User: What surface does this minibinder cover on its target, a DUF192 domain-containing protein from a Candidatus Diapherotrites archaeon?

Target: MPRLIQRIGEQFHLRQVKHARTFGQRFMGLMGVSPGSYDYALVFHLHTPGKINASIHMLFMRFPIDVLFLDARQQVVDAVESLPPWTLNYTPKKDAAYIVELPAGTIAKHHITLHTPIRWT

Starting binder: QSLEEFLKGLSKGQLKVVASEAYRRAAASDDDDSEEGREFVSAIAEYAKNNDDDSSSFFFLFQ

Co-folded model of the target and the binder:
């Protein structure tokens, strides 16, 4: 089983990563994805950091997810465990430049906390 | 999953929900996202135009 995320020192490294960079990719997110196909982190790249700009929807989602909101330094500024399908809107508590969507339970399993750096590549 | 593959699996009501939400988010976009948002909404609208014809109308005894 490939590792999704690995703690290295004071930070976490995402090991299975897909990206949402365009408006359409970010809107689509994980809509319609089957639970059996979801074994990766989806990293959203926001053109403009913000709270409203980082708001997410769970329309047409088939499973709950964990969500990390990261600032421009890729540090966790807000986190949501097991965000349910059909949540109409969630707005992070702080400005975010990145959003990382993860399989539900990942935050608890790895004890991911505020201000933790999240890396990928 | 491509946009067309996702839209293909939606009912007319679901397509309206997706189109409405995409429009709302594109309209709320105030930066470099505005053109991409308009293009995305246009792609949904074009799909709906090409696939929302009268042939999808069905008469059932209990409808």
């Amino acid at each position: 089983m490939p590792r999704l995320i690995q703690r290295i020192g004071e930070q976490f490294h995402l090991r299975q990563v897909k990206h949402a960079r365009t408006f359409g990719q970010r809107f689509m997110g994980l809509m319609g994805v089957s639970p059996g196909s979801y074994d990766y982190a989806l990293v959203f790249h926001l053109h403009t950091p913000g709270k409203i700009n980082a708001s997410i929807h769970m329309l047409f989602m088939r499973f709950p997810i964990d969500v990390l909101f990261l600032d421009a330094r890729q540090q966790v500024v807000d986190a949501v465990e097991s965000l349910p399908p059909w949540t109409l809107n969630y707005t992070p508590k702080k400005d975010a430049a990145y959003i990382v969507e993860l399989p539900a339970g990942t935050i608890a399993k790895h004890h991911i906390t505020l201000h933790t750096p999240i890396r990928w590549t | 999953q491509s946009l067309e593959e996702f839209l293909k699996g939606l009912s007319k009501g679901q397509l309206k929900v997706v189109a409405s939400e995409a429009y709302r988010r594109a309209a709320a976009s105030d930066d470099d996202d505005s053109e991409e948002g308009r293009e995305f909404v246009s792609a949904i609208a074009e799909y709906a135009k090409n696939n929302d014809d009268d042939s999808s109308s069905f008469f059932f005894l209990f409808q």

Reply: It covers a largely hydrophobic patch formed by the target's helical F23, F27 and M28 and loop residues M31, L59 and F60. Binder F6, V18 and F40, one from each helix, rest on it. Binder R25 and D33 add polar links, to target S55 and N89 and to target R26 and H47 respectively. All structures and outcomes here are computed, not measured.

User: What does V17S+V18A do to the binder?

Reply: It ranks far lower than the start, which remains the working design. Both valines, in helix 2, lie against target F60, and V18 also meets target F27. The mutant cannot be placed reliably, perhaps because serine and alanine offer these rings too little nonpolar surface.

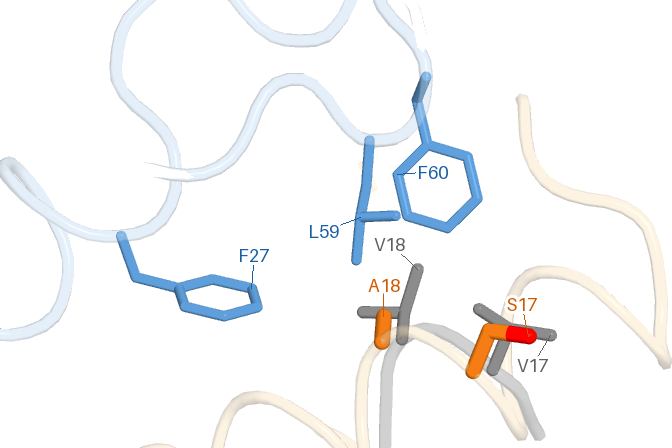
V17S+V18A beside target F27, L59 and F60, with old side chains gray, new ones orange and target residues blue. Here and below, any dashes link polar atoms that lie close in one sampled model; the text counts only contacts that most of the models share.

User: And Q14M+D33T?

Reply: This is a much poorer predicted binder. Methionine keeps glutamine's contact with target F60. Threonine still touches target H47 but loses the hydrogen bond to it, the contact with target F23 and the salt bridge to target R26, so removing the acid is the likelier cause.

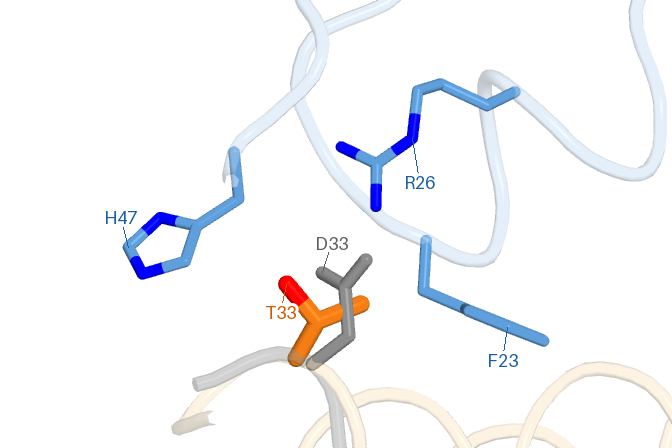
D33T with target F23, R26 and H47.

User: How does S2R+V18T fare?

Reply: It ranks lower. Binder position 2 gives up a marginal contact with target M28, while T18 keeps target F27 but loses F60. Threonine is valine's size, but its hydroxyl probably suits this aromatic spot less well.

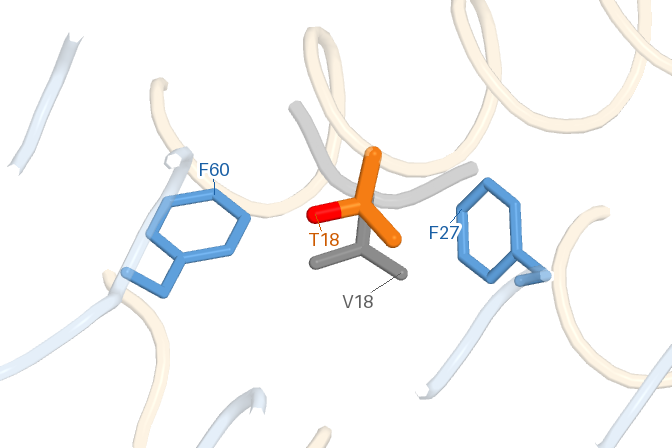
V18T with target F27 and F60.

User: What about Q14E+V17I?

Reply: The pair is predicted to be beneficial and enters the working design. Both positions contact target F60 before and after. Isoleucine's extra carbon may cover the ring better, but neither mutation is tested alone.

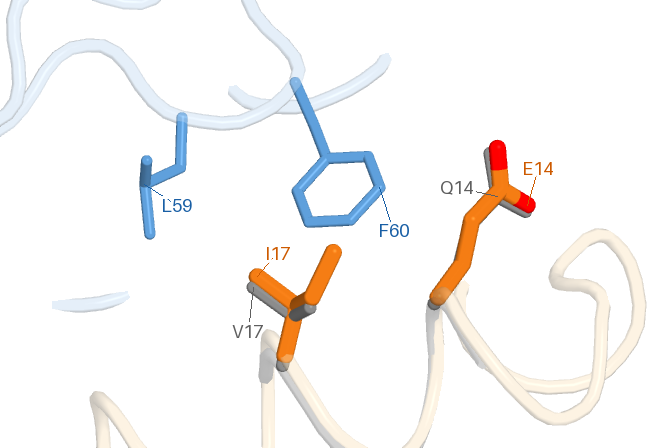
Q14E+V17I near target L59 and F60.

User: What happens with R25Q+D33I?

Reply: The design ranks lower. Binder R25 lies along target F23, F27 and H57 and hydrogen-bonds to target N89 and the S55 backbone. The shorter glutamine bonds to H57 instead, while I33 has no lasting contact and binder D30 loses its bond to target T48. New contacts from binder E36 and V41 apparently do not compensate.

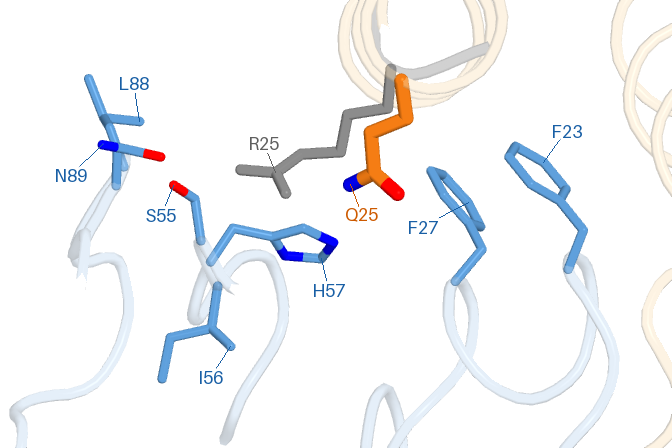
R25Q among target F23, F27, S55, H57 and N89.

User: And A22G+D30E?

Reply: This pair is predicted to be deleterious. Binder A22 sits against target F27, whereas glycine only grazes F27 and F23 and may loosen helix 2. In the binder's loop, E30 loses the hydrogen bond to target T48. This design alone cannot separate the effects.

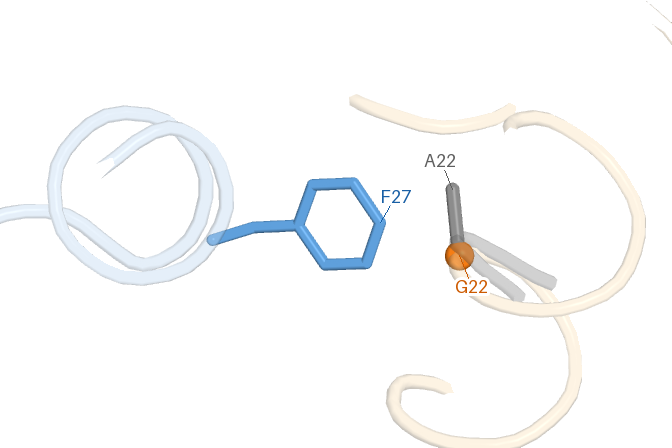
A22G beside target F27.

User: What comes of E14V+F40W?

Reply: It ranks far lower, with no dependable model of the complex. Beforehand, binder E14 touches target F60, and F40 nestles among target F23, G24, F27 and M28. Tryptophan may be too bulky there, though there are no new contacts to confirm it.

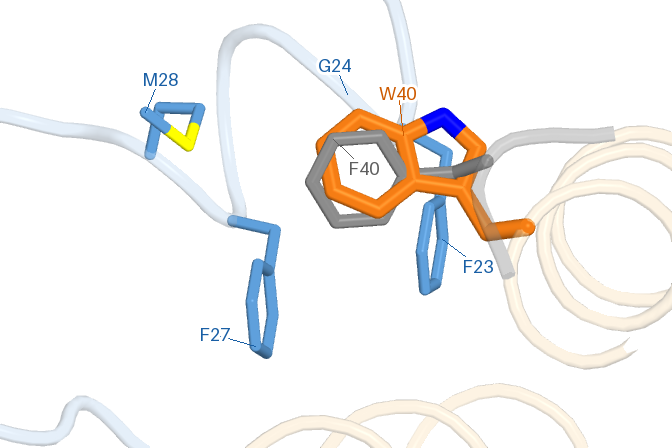
F40W with target F23, G24, F27 and M28.

User: How about L3H+L10I?

Reply: The result is a much poorer predicted binder. Position 3 goes from brushing target M28 to resting on it and hydrogen-bonding to the target's G29 backbone. However, I10 loses leucine's contact with target F60, and the binder shifts. Isoleucine branches nearer the backbone, which may fit this loop poorly.

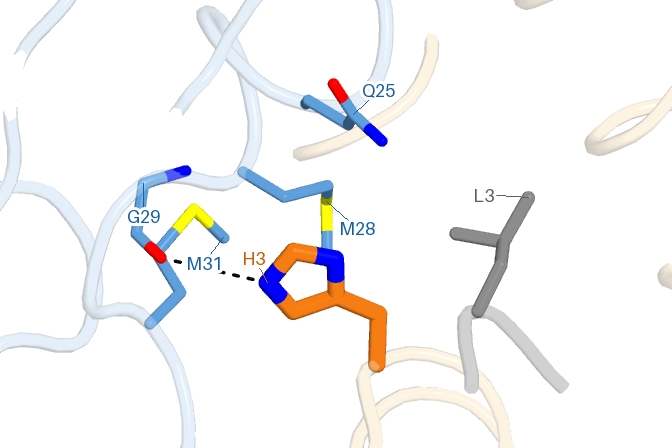
L3H near target Q25, M28, G29 and M31.

User: What does A22G+R25L give?

Reply: It is predicted to be strongly deleterious, and the binder's placement becomes uncertain. Glycine removes the methyl facing target F27, and leucine cannot make arginine's hydrogen bonds to target S55 and N89. The drop exceeds that of A22G+D30E, suggesting that binder R25 matters.

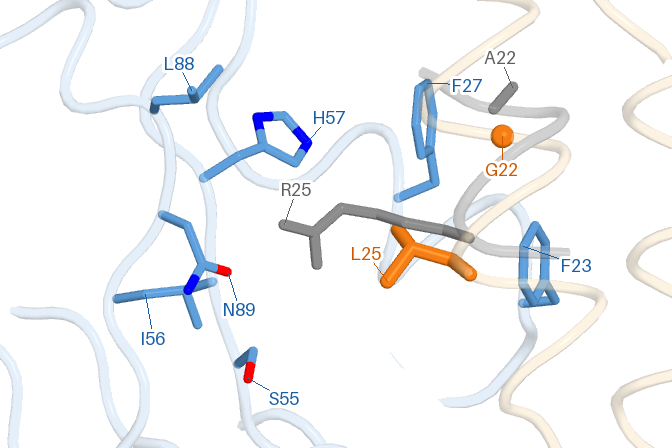
A22G+R25L among target F23, F27, S55, H57 and N89.

User: And E14S+D32S?

Reply: This is predicted to be neutral, so the working design stays. The serines preserve the contacts with target F60 and H47 respectively. New hydrogen bonds, from binder S32 to target T48 and binder E36 to target H47, bring no net gain. Neither replaced acid seems essential.

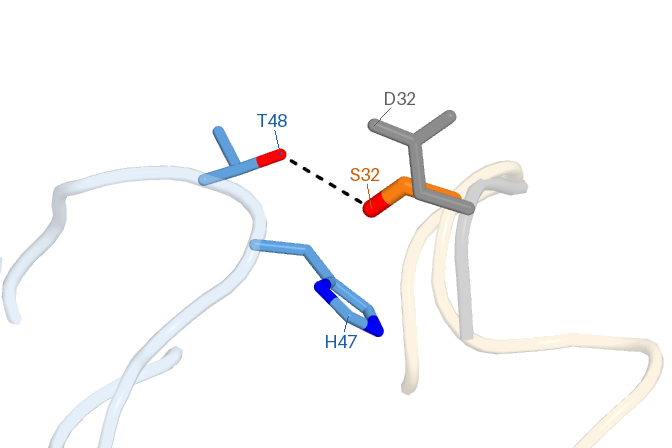
D32S with target H47 and T48.

User: How does S29A+D30E do?

Reply: It ranks higher and becomes the working design. Position 29 only skims target F23 either way. Binder E30 loses the bond to target T48, while binder E36 gains one to target H47. That bond also appears in the neutral design, so the contacts do not explain the gain. Since D30E is tolerated here, A22G looks the likelier problem in A22G+D30E.

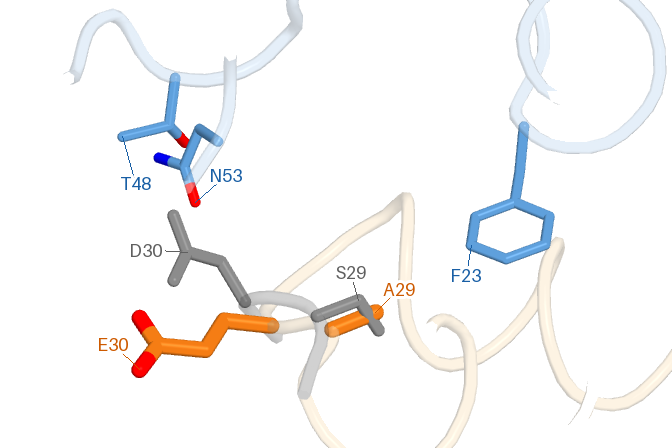
S29A+D30E near target F23, T48 and N53.

User: What about E14Y+A29I?

Reply: It ranks far lower. Y14 still meets target F60 and I29 presses closer to target F23, but binder I17 loses F60, binder D33 loses F23, and binder F6 loses target G32. The larger side chains may be displacing established partners.

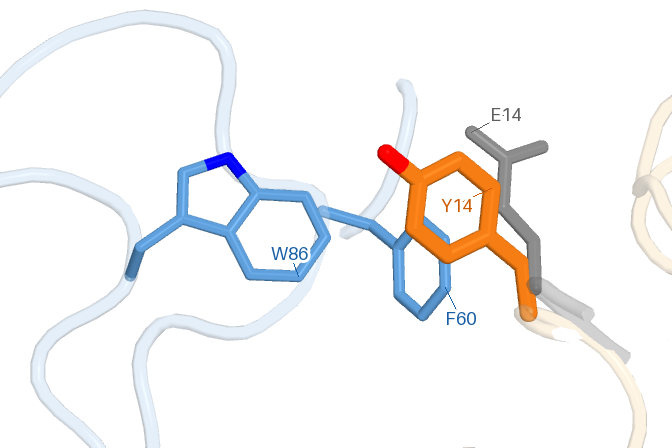
E14Y with target F60 and W86.

User: What is the effect of E14Q+G37D?

Reply: The prediction is strongly deleterious. Glutamine, the starting residue, keeps target F60. D37 leans on target F23, which glycine hardly reaches, while binder D33 loses F23 and its salt bridge to target R26, and binder D32 loses target H47. An added side chain at 37 plausibly unseats this end of helix 3.

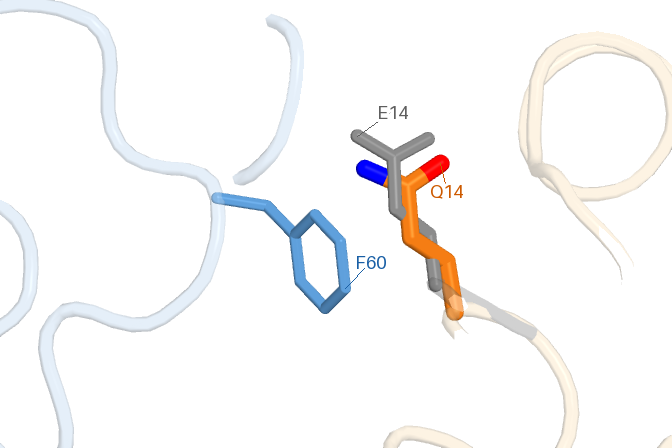
E14Q beside target F60.

User: And F6W+A26M?

Reply: This makes a far poorer predicted binder. W6 retains target M28, M31 and F60 but loses G32, and M26 stays on target F23. Binder D33 loses target F23, R26 and H47, although binder D32 takes over the salt bridge and D31 and E36 gain hydrogen bonds. Extra bulk at either position may disturb the fit.

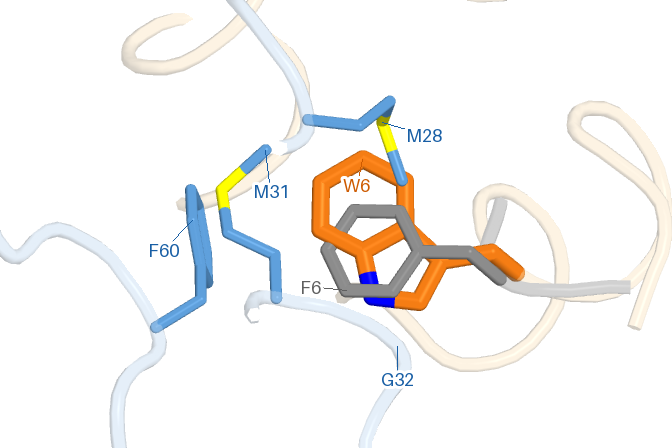
F6W with target M28, M31, G32 and F60.

User: What happens with V18F+D32E?

Reply: It is a better predicted binder and is the new working design. F18 keeps valine's contacts with target F27 and F60 and extends to target M28 and M31. Position 32 touches target H47 either way. Wider hydrophobic coverage is the likelier explanation, consistent with the poorer alanine and threonine designs, though V18F is not isolated.

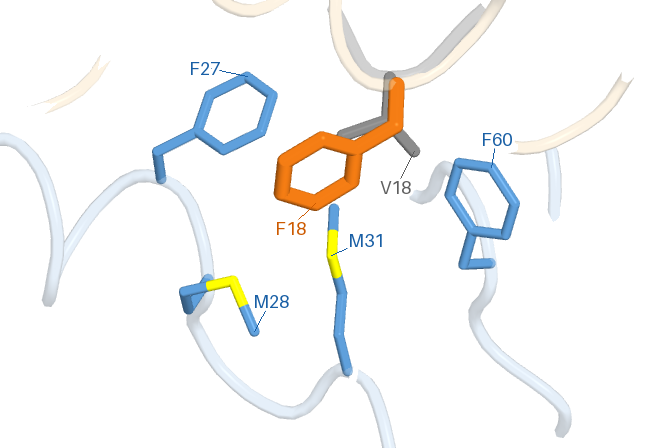
V18F among target F27, M28, M31 and F60.

User: How about E32D+D33P?

Reply: It ranks lower. Both positions still touch target H47, but proline loses target F23 and the salt bridge to target R26, and binder E36 loses its bond to H47. As with threonine and isoleucine at 33, the missing charge is a plausible cause.

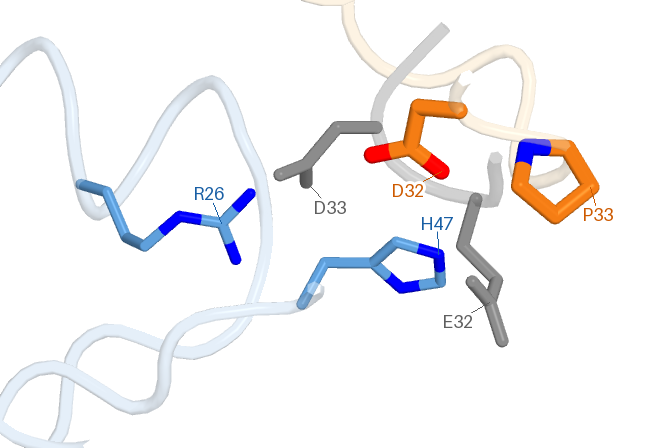
E32D+D33P near target R26 and H47, with the old binder laid onto the new pose.

User: Which design is best overall?

Reply: The one carrying Q14E+V17I+V18F+S29A+D30E+D32E. It ranks far higher than the start, and its interface is predicted with confidence.

Final binder: QSLEEFLKGLSKGELKIFASEAYRRAAAAEDEDSEEGREFVSAIAEYAKNNDDDSSSFFFLFQ

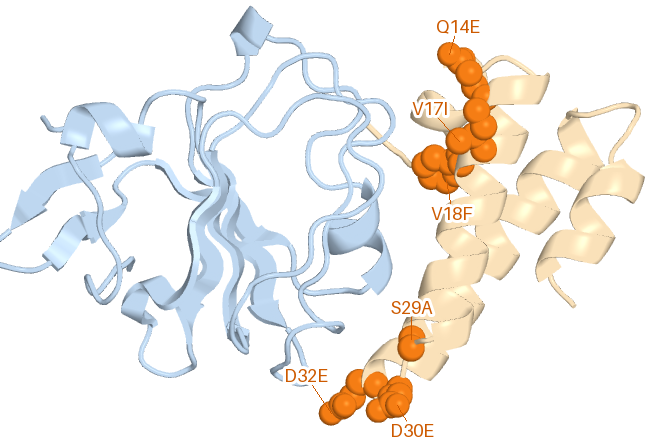
The final complex, with the target pale blue, the binder pale orange and side chains that differ from the start as orange spheres.

User: What does this target want from a binder?

Reply: The predictions favor close hydrophobic cover of target F23, F27, M28, M31 and F60. Binder F6, F18 and F40 supply much of it, with L10 and I17 against target F60 and small alanines at 22 and 26 against target F27 and F23. They also favor specific polar partners: arginine at 25 reaching target S55 and N89, aspartate at 33 pairing with target R26, and glutamate at 36 bonding to target H47 and the F23 backbone.

Because the mutations come in pairs, individual cautions are inferences. In the binder, the predictions argue against small or polar residues at 17 and 18, glycine at 22, tryptophan at 6 or 40, and replacing L10, R25 or D33. Added bulk at 26, 29 or 37, around target F23, also looks risky, since contact there can come at the expense of the existing fit.